Editing a nanobody against a DUF4189 domain protein

The target is a DUF4189 domain-containing protein from Notoacmeibacter sp.

Target sequence: MKTGLLKSAFVCCMLATGLAGITPAFAQDYYGAIAYSPERGAWGWAKDYQSQDEAEDRAMEECEQRSDGTECRVATWFRNGCGSLASGPNGWGADWGNSDWEAATKAMERCSEHSKDCKVKEKICVQQ

Starting nanobody, numbered sequentially: QVQLVESGGGLVQAGGSLRLSCTASGYISNTIINAWYRQAPGKERELVAAILSPDYTYYADSVKGRFTISRDNTKNTVSLQMDSLKPEDTAVYYCNAQSTSGGTFIIRRFWGQGTQVTVSS

In silico complex, binder last:
Amino acid sequence: MKTGLLKSAFVCCMLATGLAGITPAFAQDYYGAIAYSPERGAWGWAKDYQSQDEAEDRAMEECEQRSDGTECRVATWFRNGCGSLASGPNGWGADWGNSDWEAATKAMERCSEHSKDCKVKEKICVQQ
Amino acid sequence: QVQLVESGGGLVQAGGSLRLSCTASGYISNTIINAWYRQAPGKERELVAAILSPDYTYYADSVKGRFTISRDNTKNTVSLQMDSLKPEDTAVYYCNAQSTSGGTFIIRRFWGQGTQVTVSS
């Protein structure tokens, strides 16, 4: 089990001179993933999870439901960005980027290194 | 060997329209992406619009809602309809294609020579 969750609790207590205390805002990472079954042509995705492991597990669960529980693998995961899946008759590709277009373009390039007639099947962006 | 050829550029007043077209001089196998880039004097070339499928297109923020990219697979033609043109759209516009070669699936990129678009105030 990987610990992809970073927990940071910061409580700042200031000596009061009649002013309300100041608390820092937390920056949160958002994770997503796409899982794919090439033999079944099925996929699942997850977004806006706080860890890579949770996003991958959810994407795998969704893929397995759609592929009758077989032959899914994590195709890509991403943090604070977008992921994409492309497939064709003889291959597939997945990748990620800072925008849905970047992710889709890279997924198509990876697919097209192995197959003709590749098409984008999915693109998912996390919040933020 | 194979070259992309742009047409449809020219001089137009602000608020007007132009339609650019791009055709290949020969066969290009397994085209993945068709795109239009532009380069104004003294600036770097920038991506303006691109198409992977009719339902999957990209537009730079500066042209969204004004420009439309389309692909006609029967004529092997890629077009850029440019409406509501502004002086800031003045540039040389280049057609681009990204494809794979046959049995090796090596990605190849093709460029046109460019067509001038000038938008007067």
């Amino acid at each position: 089990m990987k610990t992809g969750l970073l927990k940071s609790a910061f409580v700042c207590c200031m000596l009061a001179t009649g002013l309300a205390g100041i608390t820092p805002a937390f920056a949160q990472d958002y994770y997503g993933a796409i899982a794919y079954s090439p033999e079944r042509g099925a996929w699942g995705w997850a977004k806006d999870y706080q860890s890579q492991d949770e996003a991958e597990d959810r994407a795998m669960e969704e893929c397995e439901q759609r592929s009758d529980g077989t032959e899914c693998r994590v195709a890509t995961w991403f943090r604070n960005g977008c992921g994409s899946l492309a497939s064709g008759p003889n291959g597939w590709g997945a990748d990620w980027g800072n925008s849905d277009w970047e992710a889709a373009t890279k997924a198509m390039e990876r697919c097209s290194e192995h197959s003709k007639d590749c098409k984008v099947k999915e693109k998912i962006c996390v919040q933020q | 060997q194979v070259q992309l050829v742009e047409s449809g550029g020219g001089l137009v007043q602000a608020g007007g329209s132009l339609r650019l077209s791009c055709t290949a001089s020969g066969y290009i196998s397994n085209t993945i992406i068709n795109a239009w880039y532009r380069q104004a004097p003294g600036k770097e070339r920038e991506l303006v619009a691109a198409i992977l499928s009719p339902d999957y297109t990209y537009y730079a923020d500066s042209v969204k809602g004004r420009f439309t990219i389309s692909r006609d697979n029967t004529k092997n033609t890629v077009s850029l309809q440019m409406d509501s043109l502004k002086p800031e759209d003045t540039a040389v516009y280049y057609c681009n294609a990204q494809s794979t070669s046959g049995g090796t699936f090596i990605i190849r990129r093709f460029w046109g020579q460019g067509t001038q678009v000038t938008v007067s105030s």

All structures and binding outcomes here are computational estimates, and none has been measured.

Step 1. Q: What does L52Y+T57N do in the nanobody's CDR2?
A: The pair is predicted to be damaging. L52 lies against target W101 and M108, while T57 only grazes W101. The variant cannot be placed reliably. Tyrosine may crowd this hydrophobic patch, but the edits are not separated. The starting design remains the parent sequence.

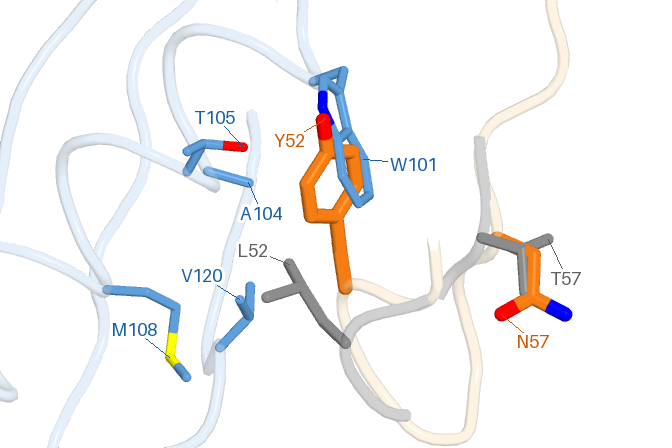
L52Y+T57N on the earlier pose near target W101 and M108, with old side chains gray, new ones orange and target residues blue. These views use one predicted model apiece and draw its polar contacts as dashes; the discussion ignores those that don't recur across predictions.

Step 2. Q: What about A50Y, also in CDR2?
A: It is predicted to be damaging and is dropped. The methyl group of A50 rests on target W101, and with tyrosine the model finds no dependable binding position. There is probably too little room for a second ring.

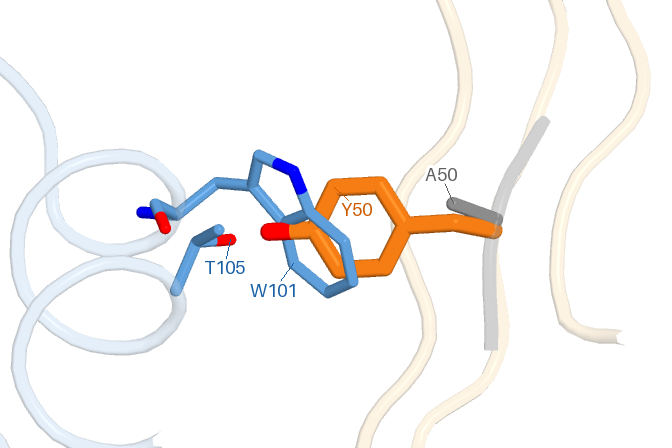
A50Y on the earlier pose, beside target W101 and T105.

Step 3. Q: How does I32Y+A50Y+T57N+T100I fare?
A: Damage is predicted, so the parent sequence stands. Besides the CDR2 positions by target W101, this alters CDR1's I32, which meets target M108 and S112, and CDR3's T100, which meets S112. The resulting pose is uncertain, and A50Y alone could account for that.

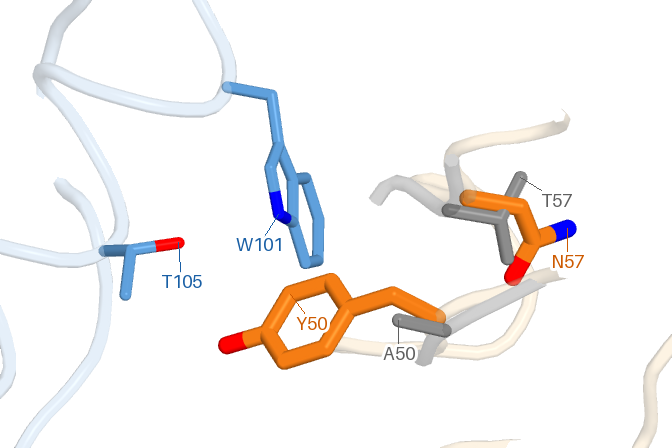
A50Y+T57N on the earlier pose, near target W101 and T105.

Step 4. Q: What happens with I32T+A50T?
A: These edits are predicted to be damaging and are discarded. Both put hydroxyl groups where nonpolar side chains meet target M108 and W101. That may suit the patch poorly, though no trustworthy pose emerges to show it.

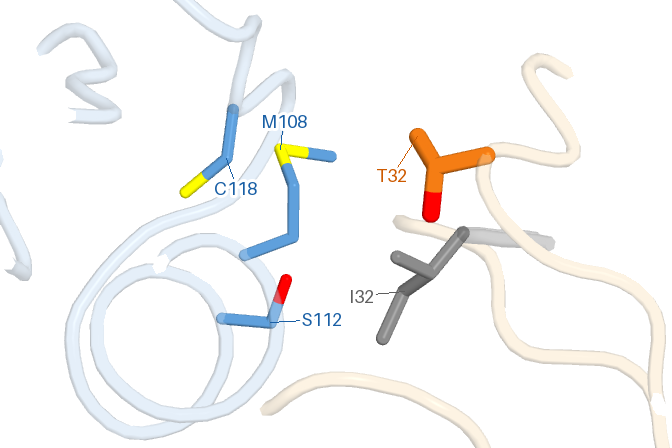
I32T with target M108, S112 and C118.

Step 5. Q: What follows from Y56L+Y58H in CDR2?
A: The pair is predicted to be strongly advantageous and enters the parent sequence. Y56 touches target V120 and K123, whereas L56 touches W101 and K123. H58 keeps the tyrosine's contact with W101. Smaller side chains may fit better around the tryptophan, but neither edit can take the credit alone.

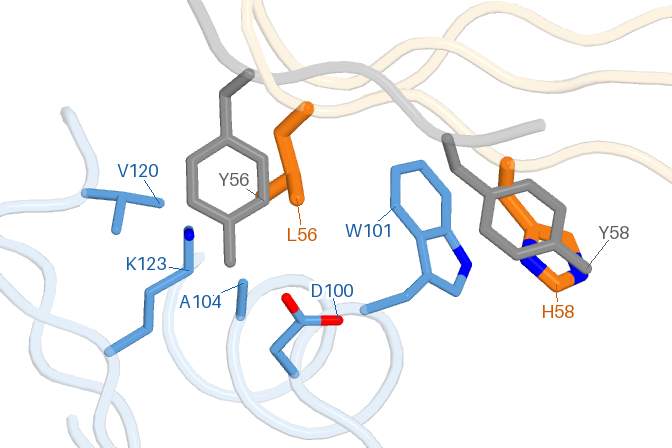
Y56L+Y58H with target W101, V120 and K123.

Step 6. Q: What is the effect of I32V in CDR1?
A: It is predicted to be severely damaging and is not kept. I32 sits against target M108 and S112, and trimming one carbon leaves the pose unresolved. In this parent sequence, that packing may help seat the loop.

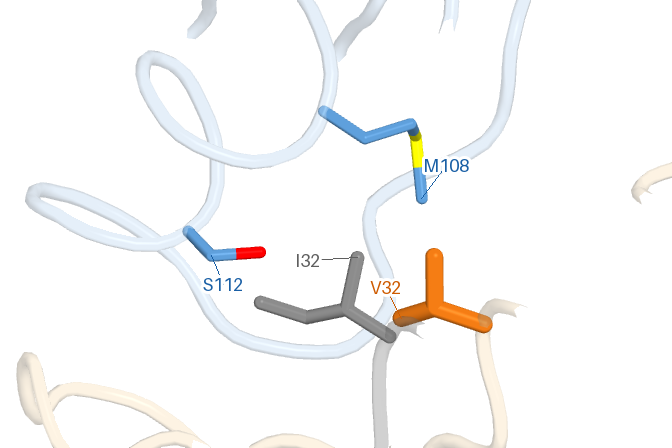
I32V beside target M108 and S112.

Step 7. Q: How does I51V+T100L+F105L+I107T turn out?
A: Severe damage is predicted, and the set is dropped. CDR2's I51 merely brushes target W101. In CDR3, T100 meets target S112, F105 spans E113 through K116, and I107 meets E109 and E113. Changing these together may unseat CDR3, but without a reliable pose the cause stays open.

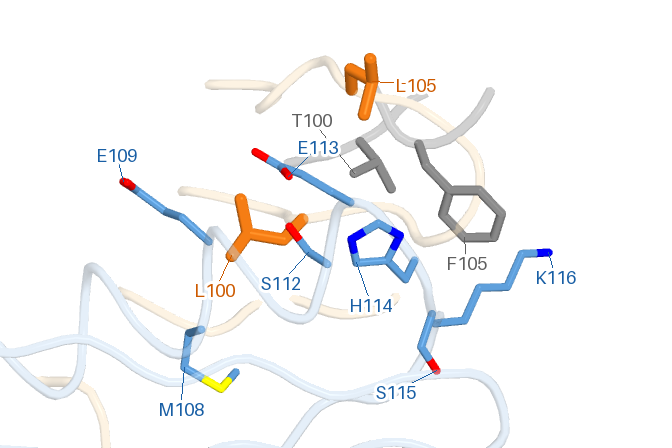
F105L+T100L with target E109 and S112 through K116.

Step 8. Q: What does I33L do in CDR1?
A: It is predicted to be advantageous and joins the parent sequence. I33 presses against target T105, while leucine touches T105 and W101 only lightly. These looser contacts do not explain the gain.

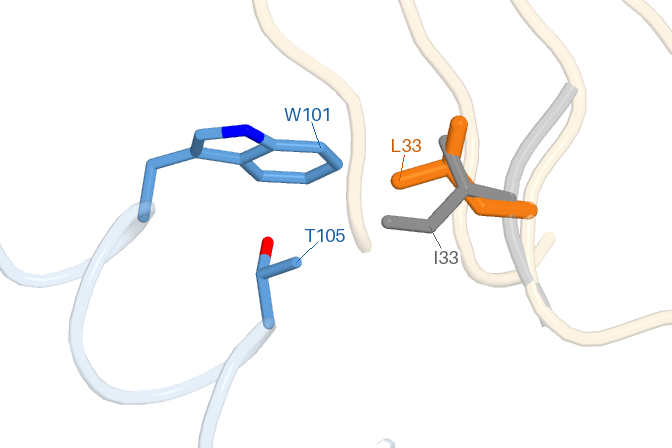
I33L near target W101 and T105.

Step 9. Q: What about I51Y in CDR2?
A: This edit is predicted to be damaging and is left out. Both side chains only skim target W101, and the neighbouring L52 gains contact with target T105. The contacts offer no clear reason for the decline.

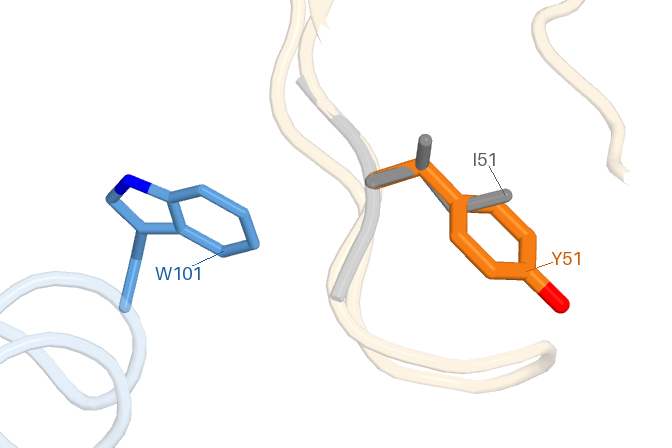
I51Y near target W101.

Step 10. Q: What comes of S29Y+I32V+P54D+F105G?
A: The combination is predicted to be advantageous and is carried forward. Y29 in CDR1 and D54 in CDR2 engage where their predecessors did not. Y29 reaches target K116, while D54 meets target M108 and K119 and hydrogen-bonds to the V120 backbone. V32 keeps target M108 and trades S112 for E109. G105 replaces the ring's packing with a backbone hydrogen bond to target E113.

Binder N30 and T100 now bond to the target's S112 backbone, while N30 releases target D117 and L52 leaves target A104. This new network may explain why valine, damaging alone in step 6, is accommodated.

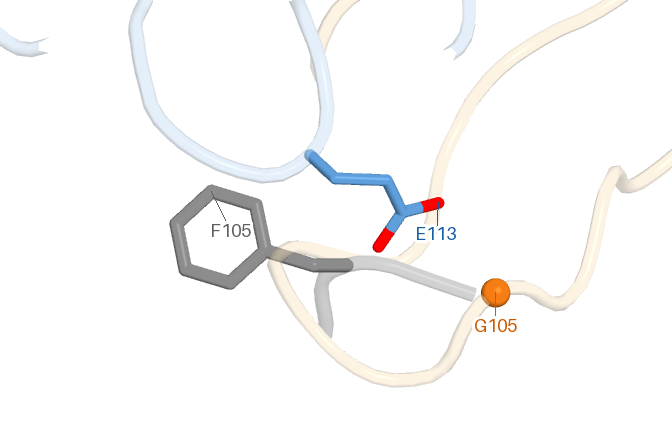
F105G beside target E113, with the old binder laid onto the new pose.

Step 11. Q: How does V32L+L52I+D54P+G105S fare?
A: It is predicted to be severely damaging, leaving the parent sequence unchanged. L32 retains target M108 but loses E109, and I52 keeps W101 but exchanges M108 for A104. P54 gives up all of aspartate's contacts, and S105 touches target E113 without glycine's hydrogen bond.

Binder N30 and T100 lose their bonds to target S112, and G103 its bond to E113. N30 returns to target D117 and L56 gains target D100 and A104, apparently too little to offset the broken network.

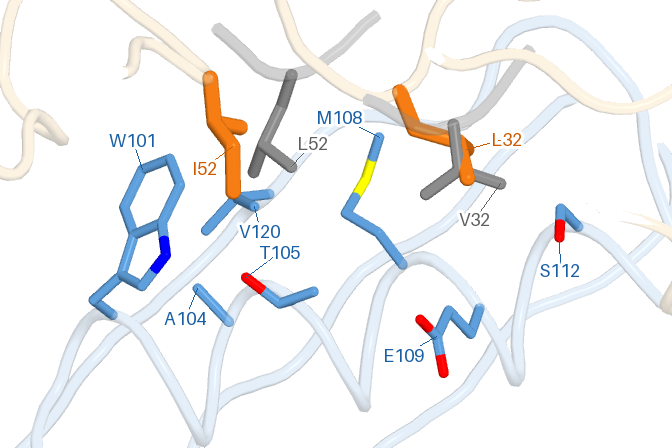
L52I+V32L with target W101, A104, M108 and E109.

Step 12. Q: What does D55G do in CDR2?
A: An advantage is predicted, and the parent sequence takes the edit. Neither residue holds a lasting contact with the target, although binder N30 now rests on target K116. Glycine may ease the turn next to D54, an indirect effect that the contacts cannot confirm.

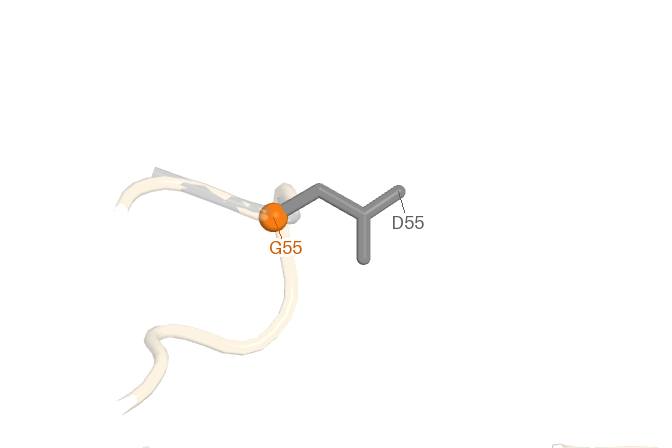
D55G, with no target residue close enough to draw.

Step 13. Q: What happens with H58V in CDR2?
A: It is predicted to be severely damaging and is rejected. Valine still touches target W101, but the nanobody shifts and its N30 loses target K116. A flat ring, as in histidine or the original tyrosine, may suit the tryptophan better than a short branched chain.

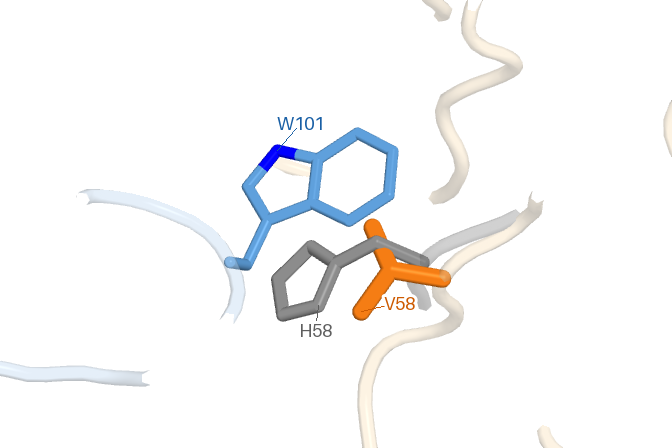
H58V beside target W101.

Step 14. Q: What does Q98K+G102S do in CDR3?
A: The pair is predicted to be tolerated, without benefit, and is not adopted. K98 turns a faint contact with target E109 into a salt bridge. Meanwhile S102 loses glycine's slight touch on target E113, and binder T100 also leaves E113. The effects may cancel.

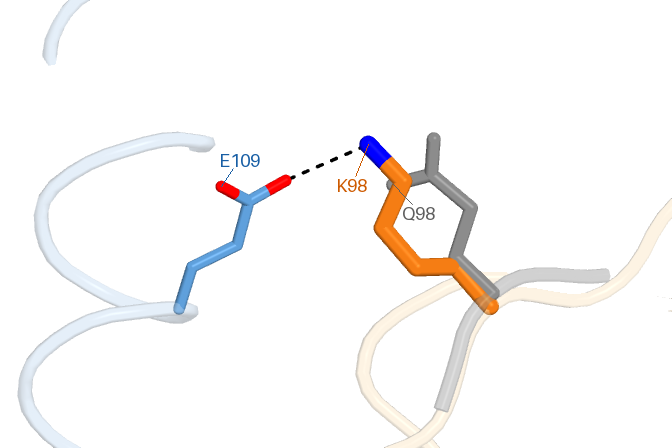
Q98K beside target E109.

Step 15. Q: And Q98K+R108Y, also in CDR3?
A: The predicted effect is neutral, so the parent sequence stays. K98 again pairs with target E109, while binder position 108 makes no stable contact either way. The salt bridge may repay little more than the cost of shedding water from its charges.

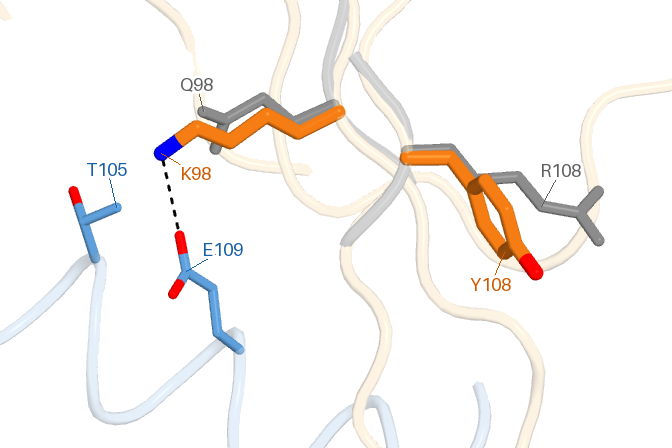
Q98K+R108Y with target T105 and E109.

Step 16. Q: What is the effect of S99A in CDR3?
A: It is predicted to be tolerated, with no real change, and is not kept. Neither residue engages the target. Binder I107 gains target E113, perhaps offsetting T100's loss of its contacts with target S112 and E113.

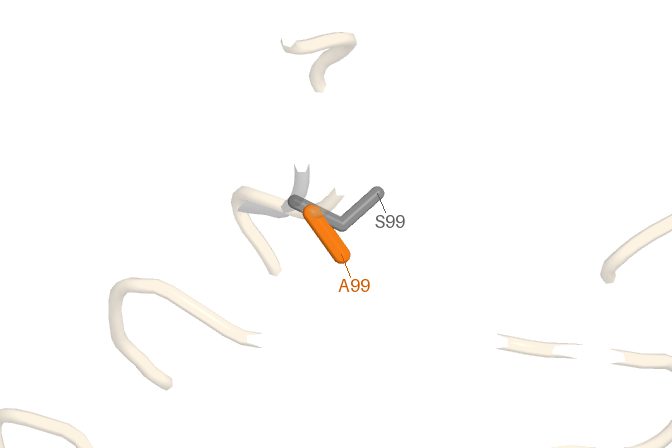
S99A, with no target residue close enough to draw.

The best design overall comes from step 12 and carries S29Y+I32V+I33L+P54D+D55G+Y56L+Y58H+F105G. Its interface is confidently modelled, and it is predicted to bind far better than the start.

Final sequence: QVQLVESGGGLVQAGGSLRLSCTASGYIYNTVLNAWYRQAPGKERELVAAILSDGLTHYADSVKGRFTISRDNTKNTVSLQMDSLKPEDTAVYYCNAQSTSGGTGIIRRFWGQGTQVTVSS

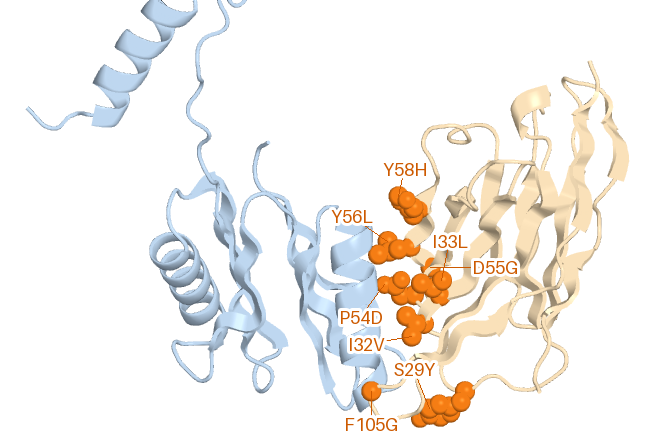
The final complex, with the target pale blue, the binder pale orange and side chains that differ from the start as orange spheres.

The predictions favor a binder that covers the target helix from W101 to E113. Around target W101, they favor a small residue at binder position 50, leucine at 52 and a compact ring at 58. Binder V32 covers target M108, and L56 meets V120. Polar contacts complete the interface: binder D54 bonds to the target's V120 backbone, N30 and T100 to its S112 backbone, and the backbone of binder residues 103 to 105 to target E113. Binder Y29 lies against target K116. Most of these preferences come from grouped edits or modelled contacts, so individual contributions are uncertain.

Away from direct packing, the predictions favor leucine at binder position 33 and glycine at 55. They disfavor tyrosine at 50 or 51, valine at 58, shortening I32 without accompanying edits, and changes that dismantle the hydrogen-bond network. An extra salt bridge to target E109 brings no predicted gain in either combination tried.